# Shaping a minibinder against an Immunity protein 63 domain

The starting design was a 64-residue minibinder that laid its first strand along a strand of its target, an Immunity protein 63 domain-containing protein from Weeksellaceae. Structures and effects on binding alike were computed, not measured.

Target: MNKVFFDYKLDLIEIKKENQLDFTELDIHKLKNMLNGRIYVFFEYDNPKKRNFMLLDTGIIDYLIQFNNVLTYIDKGNSETFTVSRDYYSNSLDYFYSKENDSLKISEVNSALYTIICNYKDFKKNYEKFRKKVLNELVVFYPQLKENNAFKEHFSNFL

Starting design: MRKKRIAFLSLDGDKVIFRSGDITESAENPTLKSSAEIIRRILEEYGEDAVRKFLELLERHAES

Binder residues R5, A7, A9's predecessor L9, and L11 made backbone hydrogen bonds with target D57, L55, F53 and R51, respectively. Between them, I6 and F8 rested on a largely hydrophobic target patch, while the binder's second helix lay across target Y40, F42 and F53.

Each trial made one or more swaps in the current lead, the best design up to that point. Below, target residues are always marked as such, and all others belong to the binder.

## Trial 1. K3P

K3, in the opening loop, only grazed target D57. The K3P variant was predicted to be affinity-neutral and was not kept. Proline made the same faint contact, suggesting that the lysine's charge contributed little.

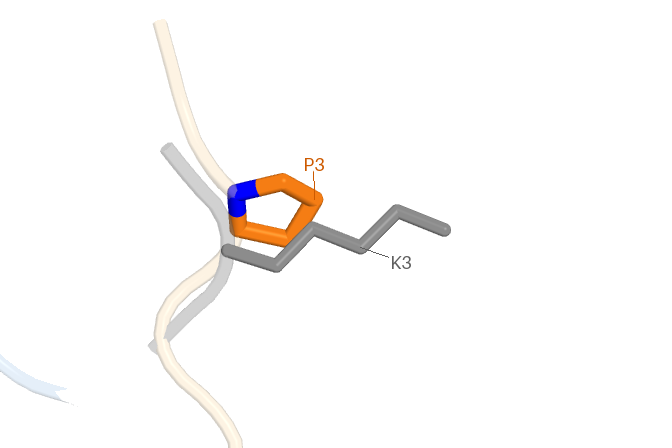
K3P, with the old side chain gray and the new one orange; target residues, blue in the close-ups, are too distant to appear here. Here and below, any dashes link polar atoms that lie close in one sampled model; a bond that most other predictions lack is treated as absent in the text.

## Trial 2. S10H + A50W

S10, on the first strand, hydrogen-bonded to target N52 and touched target Y114, while A50 in the second helix brushed target R38 and L55. Modelled binding was essentially unaltered, and the lead stood.

Histidine kept the serine's contacts and reached target I116, and tryptophan settled against target F53 and L55. However, F8 and L9 lost contact with target Y114, so the added bulk may have traded one set of interactions for another.

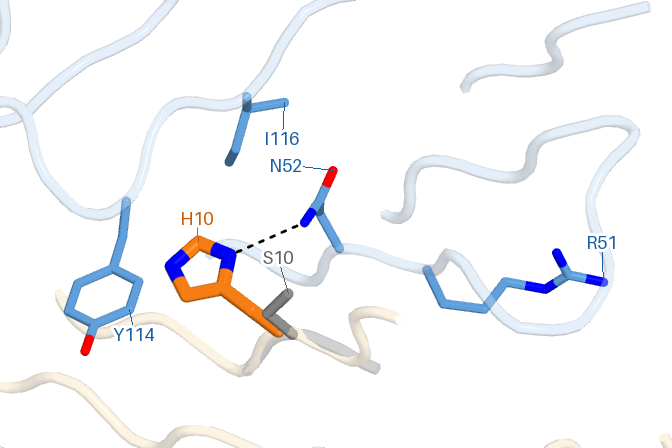
S10H beside target R51, N52, Y114 and I116.

## Trial 3. L11E + D49N

L11 paired its backbone with target R51 and lay against that residue. D49, in the second helix, formed a salt bridge with target R38 and a hydrogen bond with target Y40. The variant was expected to fall far short of the current lead in binding and was dropped.

No reliable pose emerged, leaving no contacts to interpret. Adding charge to the strand or removing it from the helix could each have been responsible.

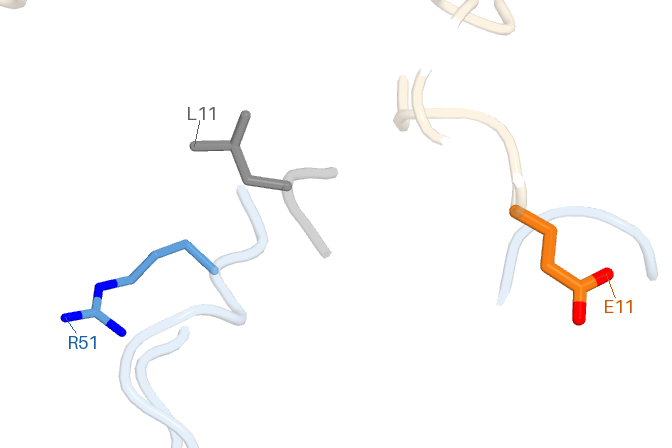
L11E near target R51, with the variant laid onto the earlier design's pose.

## Trial 4. F8W

F8 sat mid-strand against target M54, L93, E108, Y114 and I116. F8W was computed to leave affinity about the same and was set aside.

Of those partners, tryptophan retained only target Y114 and I116, while K4 gained contacts with target T58, Y88 and Y89. The site apparently accepted a larger aromatic ring without rewarding it.

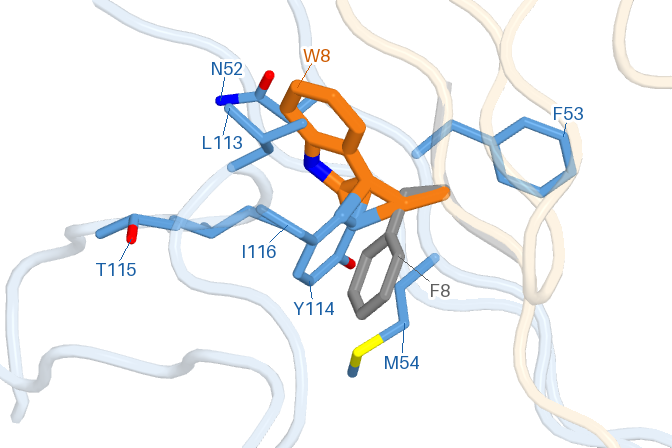
F8W among target residues including M54, Y114 and I116.

## Trial 5. K3N

This swap returned to K3 and its slight contact with target D57. The model showed little change in binding, so lysine stayed. Asparagine was just as peripheral, and together with proline it suggested a tolerant position.

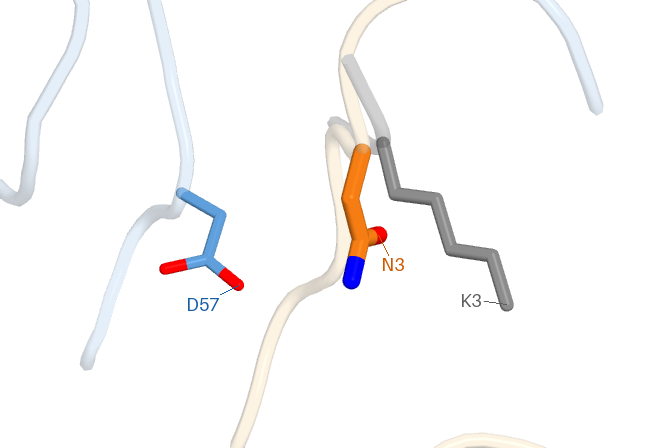
K3N near target D57.

## Trial 6. K4R + L9A

Loop residue K4 formed a salt bridge with target D62, lay against the like-charged target R86 and made a backbone hydrogen bond to target N91. L9 paired with and touched target F53, and its backbone also bonded to target Y114. The variant was expected to surpass the current lead in binding, and it became the new lead.

Arginine kept the salt bridge and added a hydrogen bond to target N33, as its broad guanidinium group allows. Alanine preserved the contacts with target F53, though not the bond to target Y114. F54 now reached target F53 too, perhaps because the smaller side chain let the helix approach. Neither swap was tested alone.

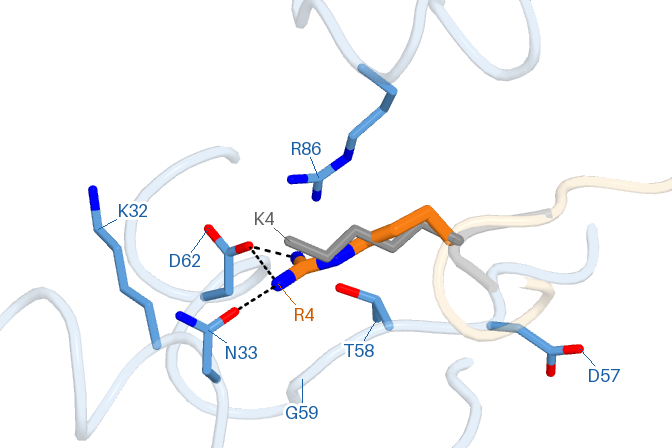
K4R among target residues including N33, D62 and R86.

## Trial 7. I6L + K53Q + L58V

I6 nestled against target L56, N91 and L93. In the second helix, K53 formed a salt bridge with target D7 and lay on target Y40 and F53, while L58 scarcely met target R51. Together, the swaps were predicted to reduce affinity sharply and were rejected.

Leucine kept the isoleucine's partners and added target Y89 and S90, whereas valine made no lasting contact. Glutamine still lay on the aromatic rings but lacked the salt bridge, and D49 lost its own to target R38. Weaker charge pairing is a plausible, though unisolated, cause.

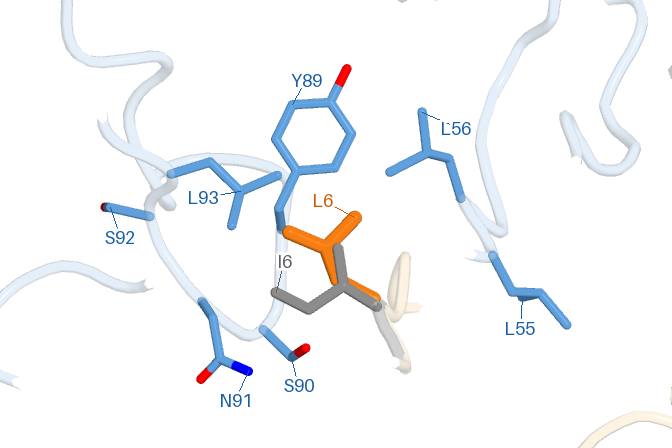
I6L among target residues including L56, Y89, N91 and L93.

## Trial 8. I17V

I17, on the second strand, touched target Y114. Modelled binding was about the same with I17V, which was not adopted. The shorter valine no longer held that contact, while H61 gained one with target R51. The isoleucine's contact was probably minor.

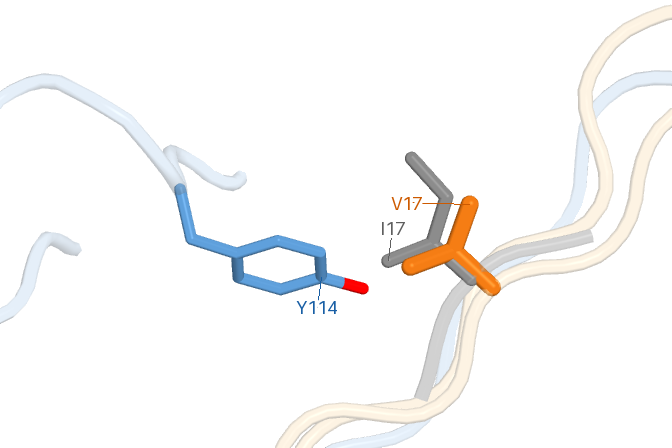
I17V near target Y114.

## Trial 9. A7N + R60E

A7 paired through its backbone with target L55. R60, late in the second helix, formed a salt bridge with target E44 and touched target R51. The variant was expected to bind far more weakly than the current lead and was discarded.

It could not be placed on the target with confidence. Glutamate might have repelled target E44, and asparagine is a poor strand former, but these explanations could not be separated.

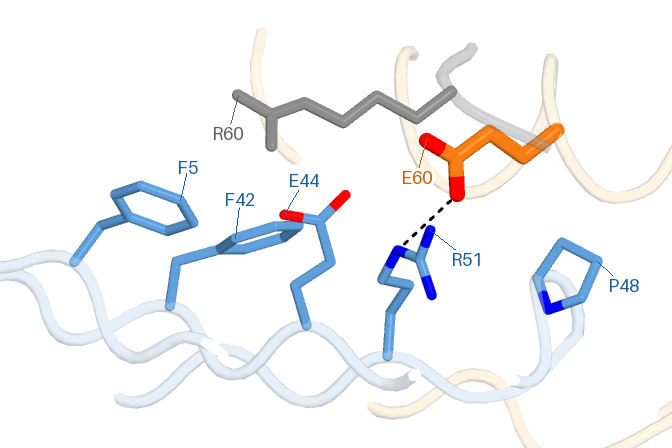
R60E with target residues including F42, E44 and R51.

## Trial 10. S64A

The terminal S64 rested on target P48. S64A was an affinity-neutral change in the prediction, and the lead was retained. Alanine touched the same proline, so the hydroxyl group appeared dispensable.

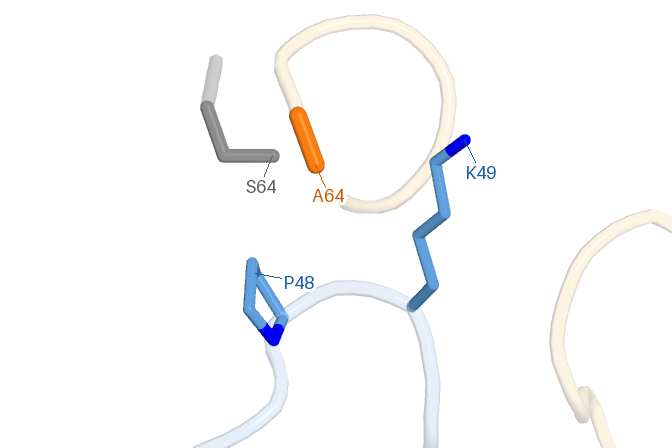
S64A beside target P48 and K49.

## Trial 11. Y46F + D49S

Y46, in the first helix, lay against target R38 and L55, its backbone bonding to the former. D49 now formed salt bridges with target K9 and R38, besides its hydrogen bond to target Y40. The model indicated severely impaired binding, and neither swap was kept.

Phenylalanine preserved the tyrosine's contacts and added target D57. Serine still bonded to target Y40 but could not form salt bridges. This made the lost charge the likelier cause, although the missing tyrosine hydroxyl was not tested separately.

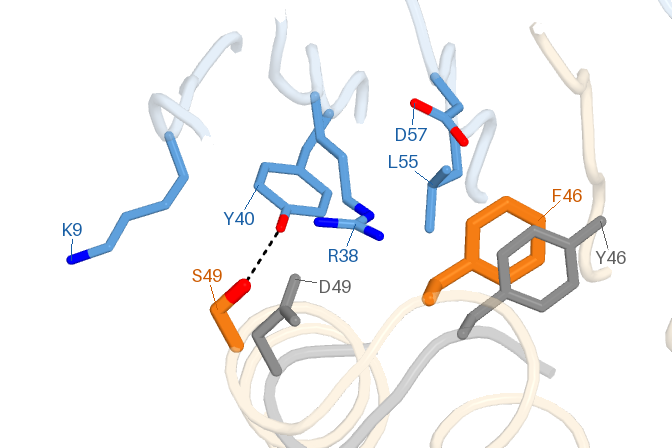
Y46F + D49S with target K9, R38, Y40, L55 and D57.

## Trial 12. D49E

This swap lengthened D49, the partner of target K9, R38 and Y40, while preserving its charge. The variant was expected to fall short of the current lead in binding, so aspartate remained.

Glutamate still touched target K9 and bonded to target Y40, but the salt bridges disappeared, as did the backbone bond from A50 to target Y40. Charge alone was apparently insufficient: the shorter aspartate seemed to place its carboxylate better.

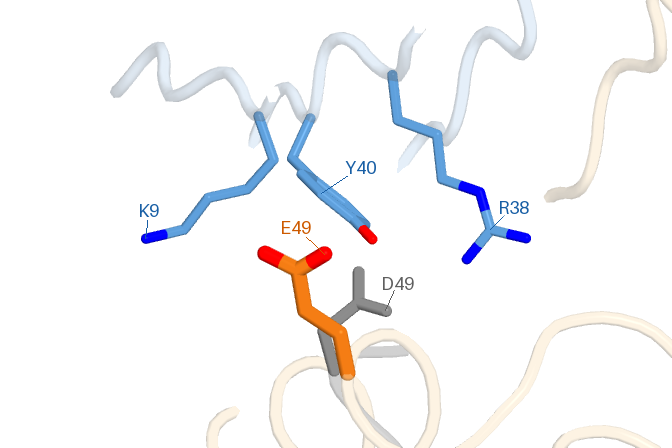
D49E beside target K9, R38 and Y40.

## Trial 13. R19Y + K53S

R19, on the second strand, formed a salt bridge with target E108 and touched target Y114. K53 bridged to target D7 while lying on target Y40 and F53. The pair was predicted to reduce affinity greatly and was not carried forward.

Tyrosine hydrogen-bonded to target E108 and also reached target S111, and serine still touched the aromatic rings. Neither could pair charges with the target's acids, which probably mattered, although their shares of the loss are unknown.

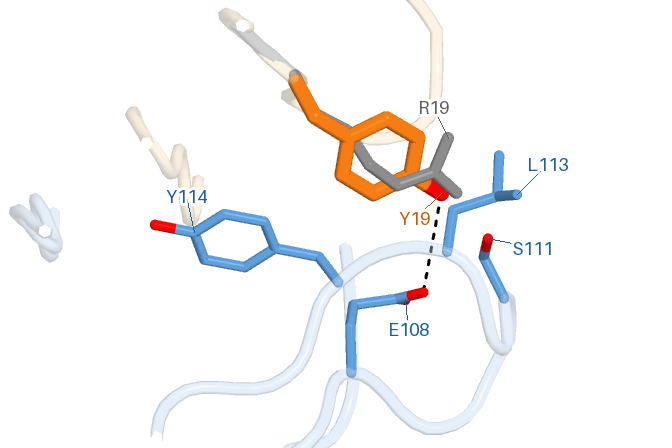
R19Y with target E108, S111, L113 and Y114.

## Trial 14. K3Y + D14N + L57R

K3 skimmed target D57 and T58, and loop residue D14 formed a salt bridge with target K49. L57, in the second helix, sat against target F42, R51, N52 and F53. Modelled binding was drastically impaired, and the lead did not change.

No dependable pose was found. Position 3 had tolerated other swaps, so suspicion fell more on the neutralized aspartate and on placing arginine among aromatic rings next to the positive target R51.

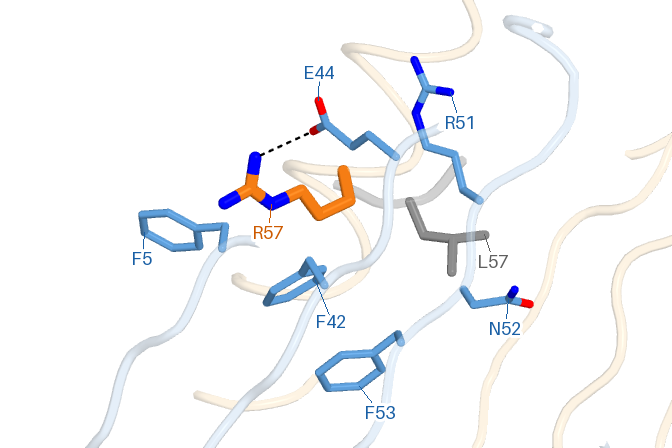
L57R among target residues including F42, R51, N52 and F53.

## Trial 15. L11V

L11 paired with the backbone of target R51 and, in this lead, touched target K49. With L11V, the design was expected to surpass the current lead in binding, and it took over.

Valine kept the pairing but gave up the contact with target K49. Around it, S10 regained its hydrogen bond to target N52, D12 met target K50, and H61 made a backbone bond to target K49. A compact, β-branched hydrophobic residue favors strand geometry and may have seated this end better.

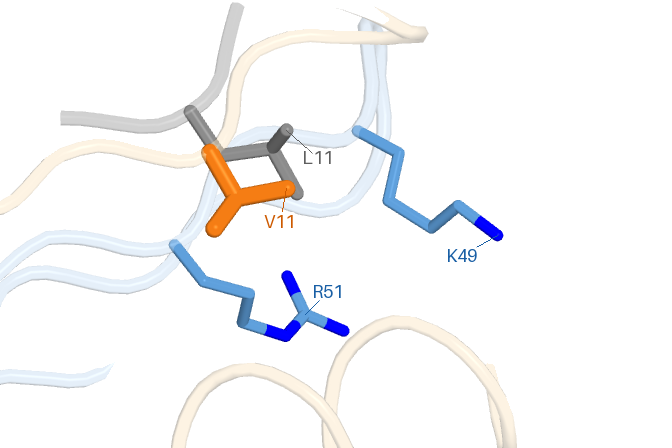
L11V beside target K49 and R51.

## Trial 16. E45L + L57M + S64A

E45, in the first helix, had no persistent target contact. L57 lay against target F42, R51, N52 and F53, and S64 now hydrogen-bonded to target R51. The combination was predicted to enhance affinity and became the current lead.

L45 likewise stayed clear of the target, M57 kept the leucine's partners except target F42, and A64 rested on target P48. R60 shifted from target F42 and E44 toward target R51. Flexible methionine may have fitted better, but the contacts did not clearly explain the gain. S64A alone had been neutral in an earlier lead.

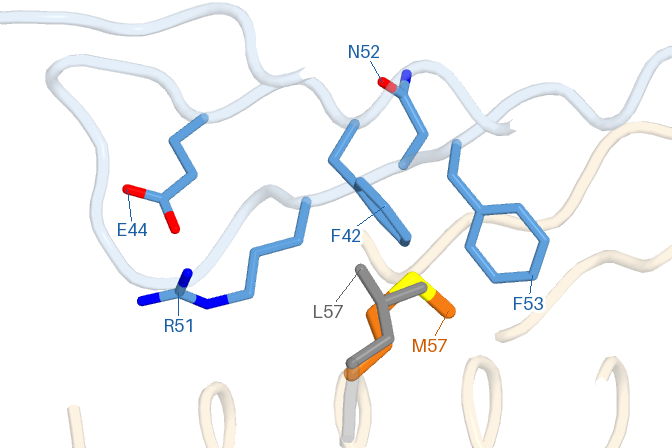
L57M with target F42, E44, R51, N52 and F53.

## Trial 17. A62V

A62, near the end of the second helix, made only glancing contact with target K49. The model left binding essentially unaltered, and alanine stayed. Valine remained equally marginal, probably too distant for its extra bulk to help.

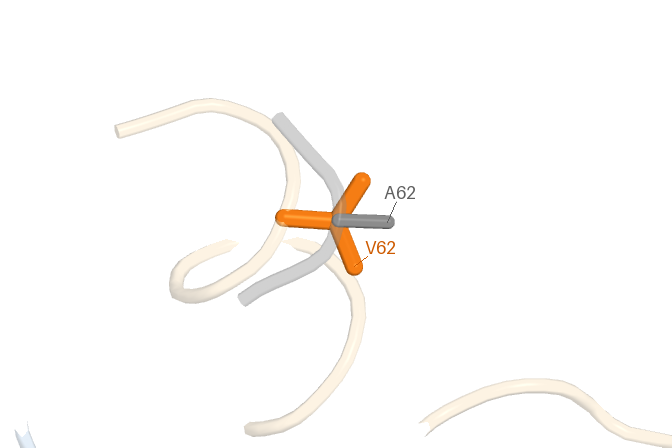
A62V, with no target residue close enough to be drawn.

## Trial 18. R2Q + V11T + K53G

Loop residue R2 touched target N36, close to the like-charged target R38. V11 paired with target R51, and K53 bridged to target D7 across target Y40, F42 and F53. The variant was expected to fall well below the current lead in binding and was rejected.

Glutamine lost steady contact, while threonine kept the pairing and added hydrogen bonds to the backbone of target K49 and R51. Glycine, a poor helix former, gave up the salt bridge and nearly all the aromatic contact. K53G was thus the likeliest cause, though not an isolated one.

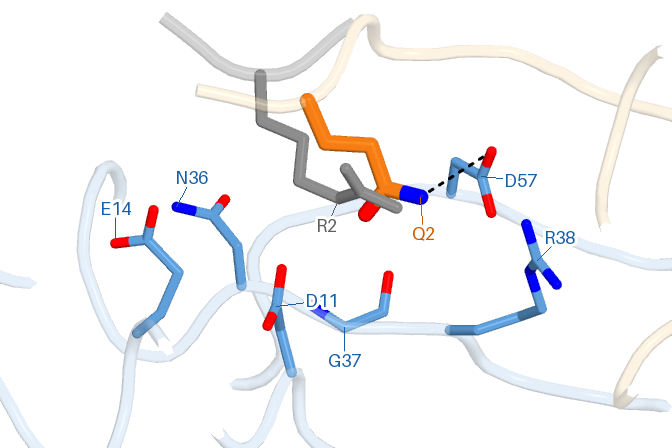
R2Q near target residues including N36, R38 and D57.

## The resulting design

The best design came from trial 16 and carried K4R + L9A + L11V + E45L + L57M + S64A. Its interface was modelled with confidence, and its predicted binding was far better than that of the starting design.

Final design: MRKRRIAFASVDGDKVIFRSGDITESAENPTLKSSAEIIRRILELYGEDAVRKFLEMLERHAEA

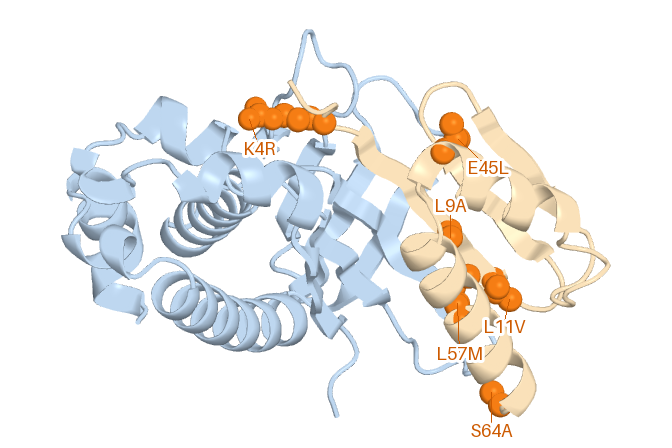
The whole final complex, with the target pale blue, the binder pale orange and side chains that differ from the start as orange spheres.

## What this target wants from a binder

The predictions favored a strand paired with target R51, F53, L55 and D57 through binder positions 11, 9, 7 and 5. Valine improved on leucine at 11, and alanine at 9 succeeded alongside arginine at 4, which met target N33 and D62. Hydrophobic I6 and aromatic F8 covered the patch around target L56, L93, Y114 and I116.

From the helices, the predictions favored Y46 against target R38 and L55, an uncharged, hydrophobic residue at 57 against target F53, and a short acid at 49 beside target K9 and Y40. Aspartate outperformed glutamate there, although its salt bridges were absent from the final model. Lysine at 53 suited the site by crossing the target's aromatic rings to reach target D7, and R19 complemented target E108.

The predictions argued against removing the charge at 49 or 53 and, more tentatively, against neutralizing 19, reversing 60 or adding charge at 11 or 57. All of those swaps were tested only in combination. Extra bulk at 8, 10, 50 or 62 and swaps at position 3 brought no predicted gain.